# Binding a winged helix-turn-helix regulator with a minibinder

This site on a winged helix-turn-helix transcriptional regulator from Bacillota poses a mixed chemical problem. One helix presents small polar side chains, an acid and long basic residues, while the neighboring strands and loop expose tyrosines and backbone groups. A binder has to cover the nonpolar surface while replacing the water around these polar groups.

Target sequence: MAELLEVLRSLADETRYKLIKLLLQYDYCVSALAKKLNISESAVSQQLKVLRQAGLIKGDKRGYYTHYYVERQLLQQAAQDLEQLAHLAPRSTACPHPNKGSCRCERREKDE

Starting minibinder, 77 residues: PSKEEIIDEIVRDEIEDFYEEKIKEEKYEEDIYLYQEVFLTKFKKALKKKGYNVDLSDKDMELIVDKFIEAIRRIKQ

Structure prediction before any mutation:
């Protein structure tokens, strides 16, 4: 599903994951995040852009600072989608080509 | 020179390189806001390098950021 994959891609980075954890606790600005992670403001801004473009965070401009907050509903939807994936029902039969103790899946080699 | 004239000079001096380096490929205004504090830090370094003896109030910093955003909007059209 396209929305799930965009969220997962945006979180698939150590720095972006740390940023999300901080922003779930408080709506920090770029300068505050840079201090907390001990990286440059430019590095924070670049990583926040990925999160913003995925829709996972939004900005609230307050004068010469912009504070960011997490769209919790999007994160919650992604978690629900992953939970649903983990519960995908297995097929009632193991293989459409039954063999005694062995299986060759002919769907890979030739369709019907 | 007045504080506003100093601010105008430094913004003018710094904006083109900052645009080319950080902003050129940004399409959305919200993404420009990601860089206002980065520009403010660059501005403060330039102020010190030029040797001006001025303190920046919160109002001055708001003015600098407003001029930054206005300048980016003009370049991007």
């Amino acid at each position: 599903m396209a929305e799930l994959l965009e969220v997962l891609r945006s979180l698939a980075d150590e720095t972006r994951y740390k940023l999300i954890k901080l922003l779930l606790q408080y709506d920090y600005c770029v300068s505050a995040l840079a201090k907390k992670l001990n990286i440059s403001e430019s590095a924070v801004s670049q990583q926040l852009k990925v999160l913003r473009q995925a829709g996972l965070i939004k900005g609230d401009k307050r004068g010469y600072y912009t504070h960011y907050y997490v769209e919790r509903q999007l994160l919650q939807q992604a978690a629900q989608d992953l939970e649903q994936l983990a519960h995908l029902a297995p097929r009632s039969t193991a293989c459409p080509h039954p063999n005694k103790g062995s299986c060759r899946c002919e769907r890979r080699e030739k369709d019907e | 020179p007045s504080k506003e004239e100093i601010i105008d000079e430094i913004v003018r001096d710094e904006i083109e390189d900052f645009y080319e380096e950080k902003i050129k490929e940004e399409k959305y205004e919200e993404d420009i806001y990601l860089y206002q504090e980065v520009f403010l830090t660059k501005f403060k370094k330039a102020l010190k390098k030029k040797g001006y003896n001025v303190d920046l109030s919160d109002k001055d910093m708001e003015l600098i950021v407003d001029k930054f955003i206005e300048a980016i909007r003009r370049i991007k059209q």

All structures and binding outcomes here come from computation rather than experiment. Each variant is built on and compared with the reference, the best design up to that point. Residues belong to the binder unless marked as the target's.

## The first loop and its flanking helices

The E26→A variant is predicted to bind about as strongly as the reference, which remains the starting design. E26, in the loop after helix 1, lies against target K49 and forms a salt bridge with it; alanine keeps no steady contact. The ion pair appears dispensable, perhaps because water solvates these charges about as well.

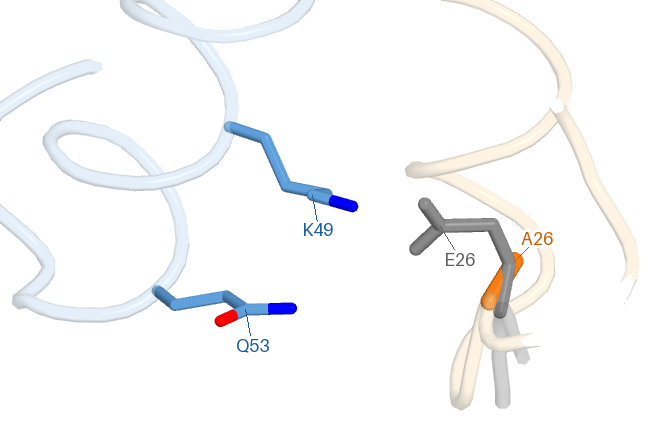
E26→A near target K49 and Q53, with the old side chain in gray, the new one in orange and target residues in blue. Dashes in these pictures mark polar contacts in a single prediction; the description keeps to bonds found in a majority of the models.

Applied to the reference, E30→G is predicted to disfavor binding and is not kept. E30, early in helix 2, rests against target R52. Glycine gives up that contact, and the hydrogen bond from neighboring D31 to target Q53 also disappears, suggesting a disturbance beyond the mutated residue.

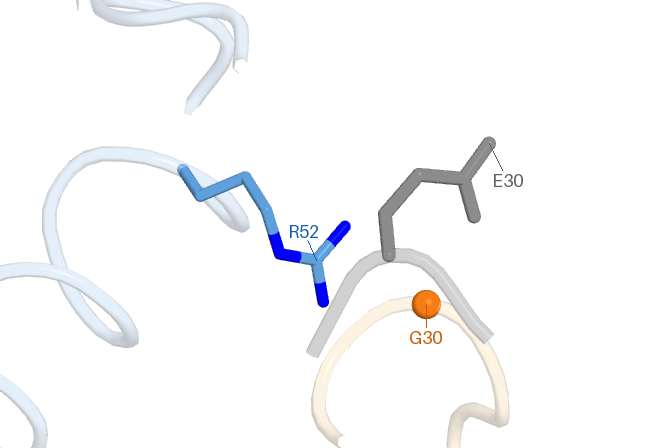
E30→G beside target R52.

K22→H/K27→E/Y28→D/E30→G leaves the modelled hold on the target tighter, and this variant becomes the reference. In the loop, Y28 only grazed target R52 and Q53, whereas D28 forms a salt bridge with that arginine. H22 in helix 1 gives up the lysine's hydrogen bond to target S42, position 27 has no steady contact before or after, and G30 just brushes target R52. The new ion pair and more negative charge may suit this basic patch, but no single mutation can be credited. A glycine that was unfavorable alone is accommodated in this company.

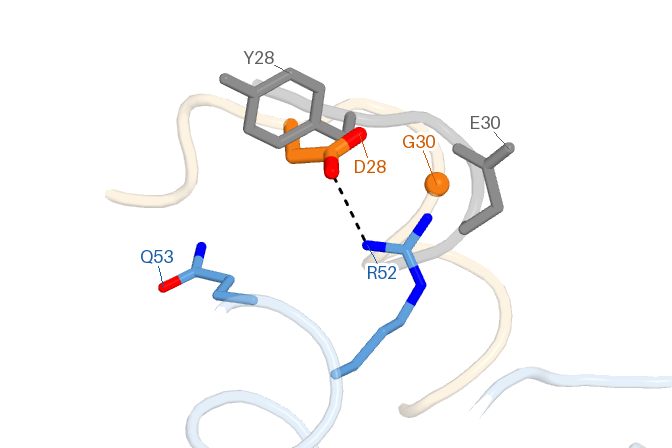
Y28→D and E30→G with target R52 and Q53.

Computationally, the binder carrying I23→L compares favorably with the reference and replaces it. Neither side chain at this helix 1 position makes steady contact with the target, so contacts do not explain the gain. Leucine's greater helix propensity is one possible cause.

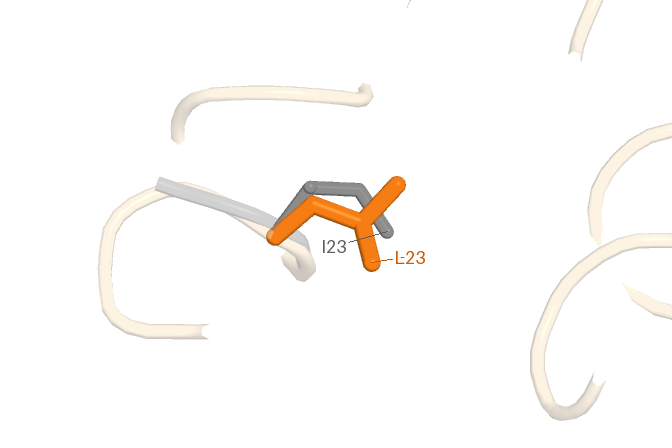
I23→L, with no target residue close enough to be drawn.

The E25→Y variant is expected to bind about as strongly as the reference and is not retained. Neither glutamate nor tyrosine at this loop position engages the target steadily, so the aromatic ring adds no lasting interface.

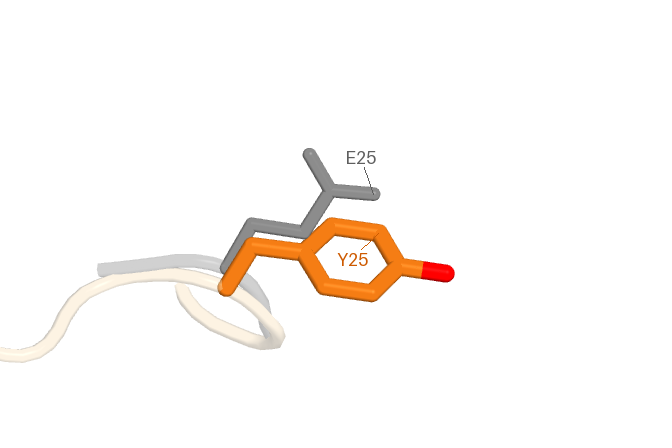
E25→Y, with no target residue within drawing range.

Applied to the present reference, E26→A is predicted to favor binding and is carried forward. The salt bridge to target K49 is again lost, and alanine only grazes the lysine, but this time the backbone of E25 gains a hydrogen bond to it. The remodelled loop may offer a replacement partner that the original did not, which would explain why the same mutation was neutral earlier.

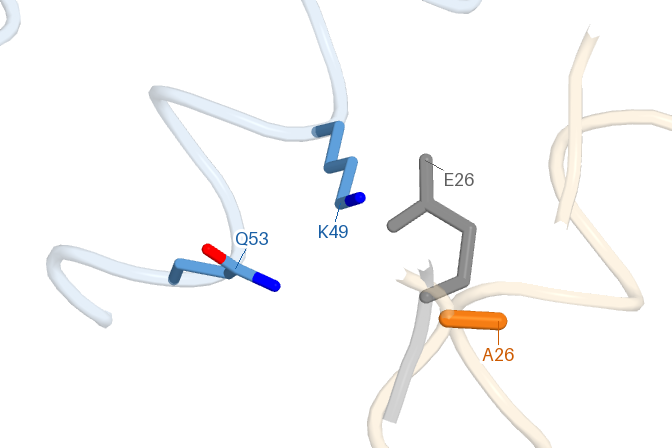
E26→A in the remodelled loop, near target K49 and Q53.

## Helices 2 and 3 and the adjoining loop

D58→E leaves the predicted hold on the target essentially as it was, and D58 stays. Both acids at this helix 3 position lie against target Y64 and hydrogen-bond to it. The contact seems to tolerate an extra methylene behind the carboxylate.

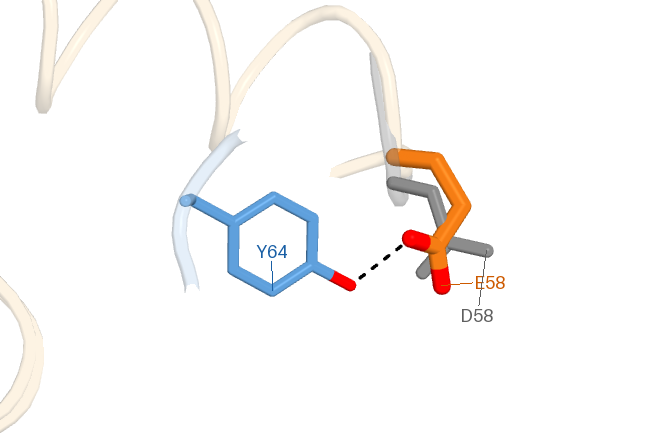
D58→E beside target Y64.

In the calculations, the binder carrying A26→S/D31→P/Y33→K/L34→I fares far worse than the reference and is discarded. No reliable bound arrangement emerges, so only the former contacts can be described. A26 brushed target K49, while D31 lay against that lysine, formed a salt bridge with target R52 and hydrogen-bonded to target Q53. Y33 rested on target K61, and L34 nestled among target L48, K49 and Y68. Proline removes a charge and a backbone NH, lysine brings like charge toward target K61, and isoleucine branches close to the backbone. Any of these could contribute.

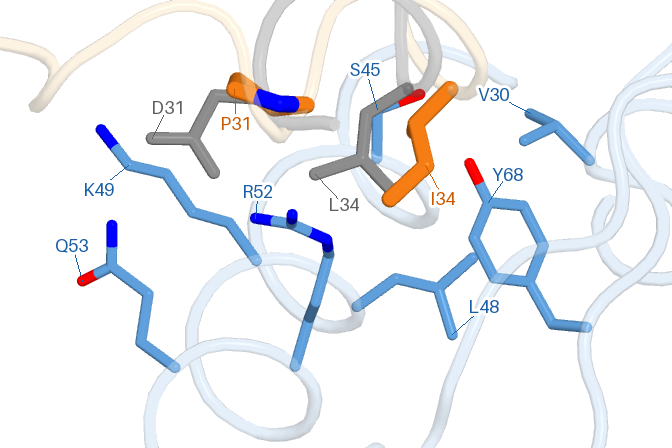
L34→I and D31→P laid onto the earlier design's pose, with target residues including L48, K49, R52, Q53 and Y68.

The D31→W variant is predicted to bind less strongly than the reference and is dropped. Tryptophan still lies against target K49 but cannot reproduce the salt bridge to target R52 or the hydrogen bond to target Q53. The E25 backbone also loses target K49, and a hydrogen bond gained between E37 and the backbone of target T66 evidently does not compensate. A compact acid appears better matched to this cluster of hydrogen-bond donors.

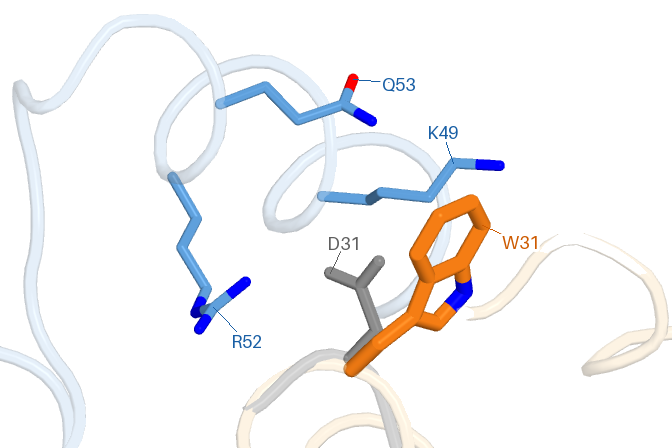
D31→W with target K49, R52 and Q53.

Applied to the reference, M61→L is computed to be roughly binding-neutral and is not adopted. Both helix 3 side chains lean on target Y64, suggesting that either offers the ring adequate nonpolar surface.

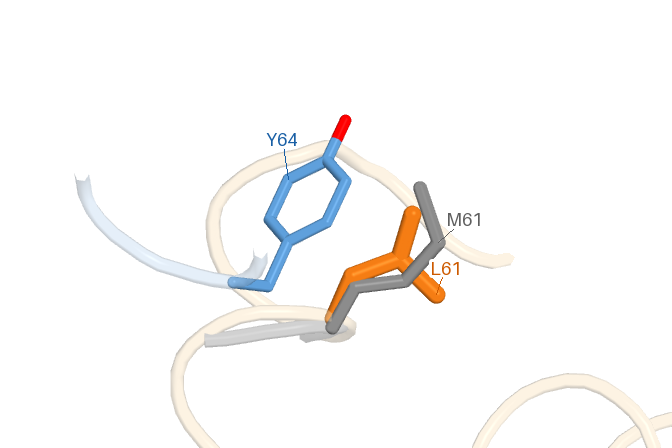
M61→L against target Y64.

E62→I leaves the modelled grip about the same, so the reference stands. E62, also in helix 3, contacts target Y64; isoleucine does too and additionally reaches target G63. The charge seems unnecessary here, and the wider nonpolar contact brings no clear benefit.

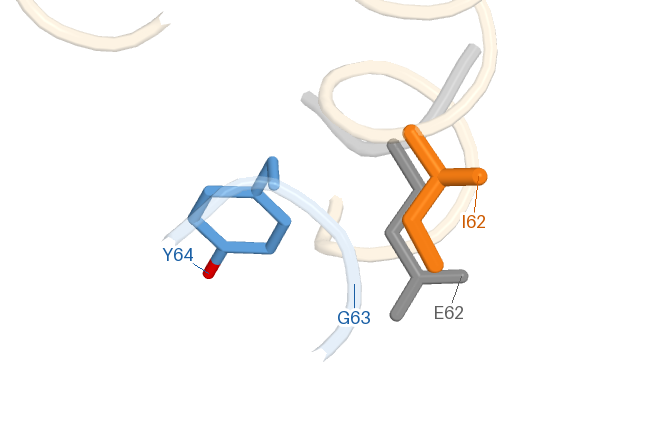
E62→I with target G63 and Y64.

Computationally, the binder carrying E27→D performs comparably to the reference, and E27 is kept. The loop glutamate only skims target Q53, whereas aspartate hydrogen-bonds to it. At the edge of the interface, such a bond may do little more than replace one to water.

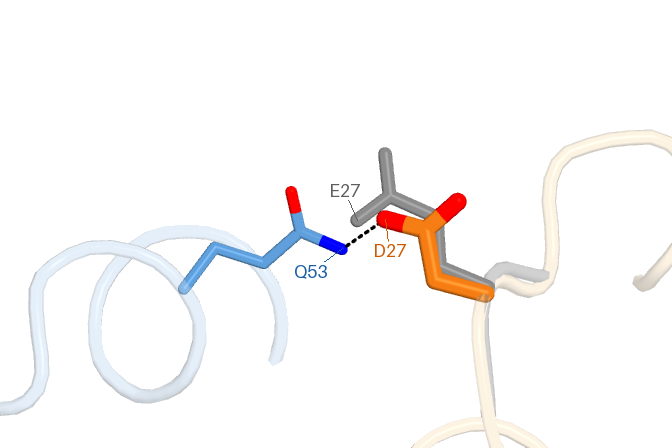
E27→D beside target Q53.

The E25→D/D28→W/Y33→D/M61→Y variant is predicted to bind far less strongly than the reference and is set aside. Position 25 loses its backbone hydrogen bond to target K49, and W28 abandons the salt bridge to target R52. D33 no longer covers target K61 and merely brushes target T66 and Y68, while Y61 maintains contact with target Y64. D31 also loses target Q53, although the G30 backbone gains a hydrogen bond to target R52. The weakened polar network and missing aromatic ring are plausible causes, but their effects cannot be separated.

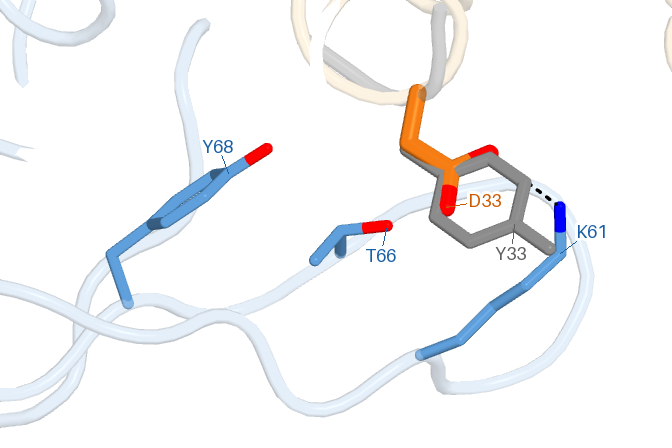
Y33→D with target K61, T66 and Y68.

## Helix 2 and its neighbors against the target's helix and wing

Applied to the reference, H22→F/L34→M/Q36→G/L40→I strongly disfavors predicted binding and is not kept. Some contacts grow: F22 settles against target S42, and Y35 reaches target Q46. M34 retains leucine's contacts, including the backbone hydrogen bond to target S45, and extends to target R52. However, G36 loses the glutamine's hydrogen bonds to target K61, T66 and the Y64 backbone, and I40 largely withdraws from target Y64. D58 loses its hydrogen bond to that tyrosine, the E25 backbone releases target K49, and E37 approaches the like charge of target E41. Loosened attachment to the wing, the target's strands and intervening loop, may outweigh the added packing, though no mutation is isolated.

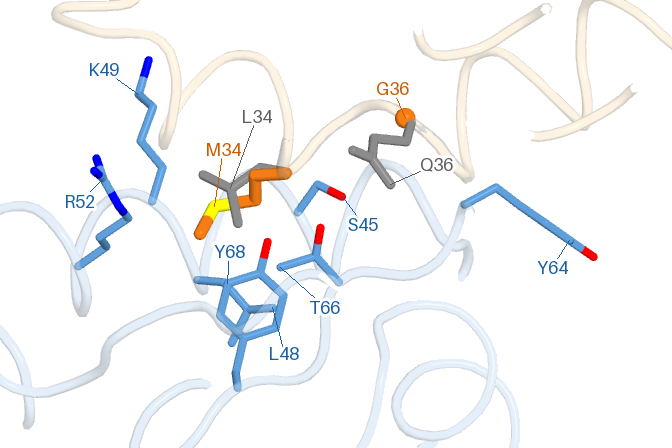
L34→M and Q36→G with target residues including S45, L48, K49, Y64, T66 and Y68.

G30→I leaves the computed hold on the target much looser, and glycine stays. Isoleucine presses against target R52, which glycine only grazed, so lost contact does not explain the result. Since glutamate was preferable to glycine in the starting design, having a side chain is not itself the likely problem. A branched, nonpolar one may fit poorly at the start of helix 2, beside the arginine that now pairs with both D28 and D31.

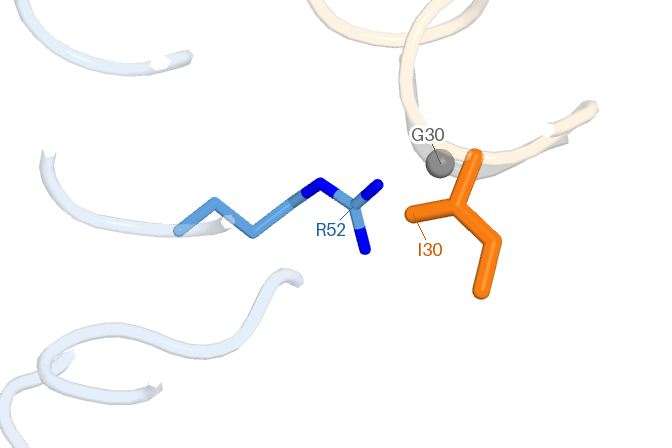
G30→I against target R52.

Computationally, the binder carrying L34→R compares very unfavorably with the reference and is not retained. Its position on the target cannot be modelled reliably. Leucine sits among target L48, Y68 and K49, with its backbone hydrogen-bonded to target S45. Arginine would put a long, positively charged side chain into this largely nonpolar recess, close to target K49 and R52, probably incurring both desolvation and repulsion.

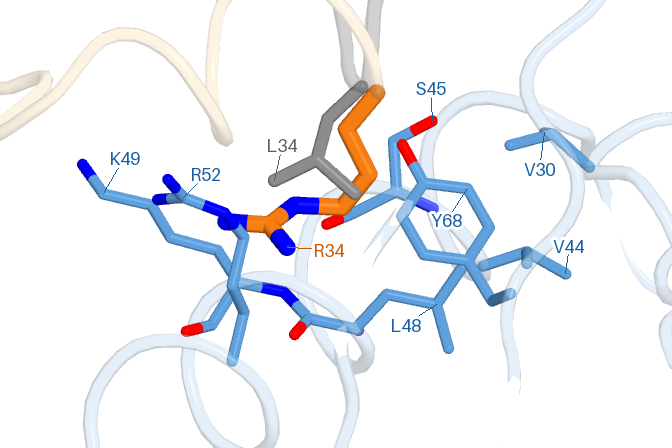
L34→R laid onto the earlier design's pose, with target residues including S45, L48, K49, R52 and Y68.

## The assembled interface

The best design carries K22→H/I23→L/E26→A/K27→E/Y28→D/E30→G. It is predicted to bind far better than the starting design, with a confidently modelled interface.

Final sequence: PSKEEIIDEIVRDEIEDFYEEHLKEAEDEGDIYLYQEVFLTKFKKALKKKGYNVDLSDKDMELIVDKFIEAIRRIKQ

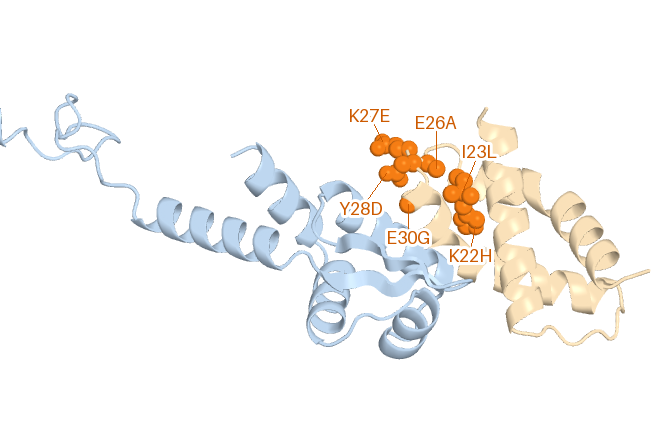
The whole final complex, with the target in pale blue, the binder in pale orange and side chains that differ from the start as orange spheres.

The predictions favor compact acids facing the target's basic patch: D31 among target K49, R52 and Q53, and D28 paired with target R52, although D28 arrived only in combination. In this remodelled loop, a small residue at 26 is preferred, with the E25 backbone engaging target K49.

Helix 2 carries the center of the interface. The models favor nonpolar L34 against target L48 and Y68. They also retain aromatic Y33 over target K61 and the hydrogen-bonding amide of Q36 at the wing, both changed only alongside other mutations. E37 bonds to target S31 and the V30 and S31 backbone, T41 bonds to target E41, and Y35 and V38 cover the target helix; these positions are untested. Target Y64 is surrounded by L40, D58, M61, E62 and V65, and accepts either acid at 58, leucine at 61 and isoleucine at 62.

The predictions argue against positive charge at 34, a bulky aromatic replacing the acid at 31, and a branched hydrophobe at 30. They give little reason to pursue extra contacts at the rim, especially at the expense of the polar network around target R52 and the wing.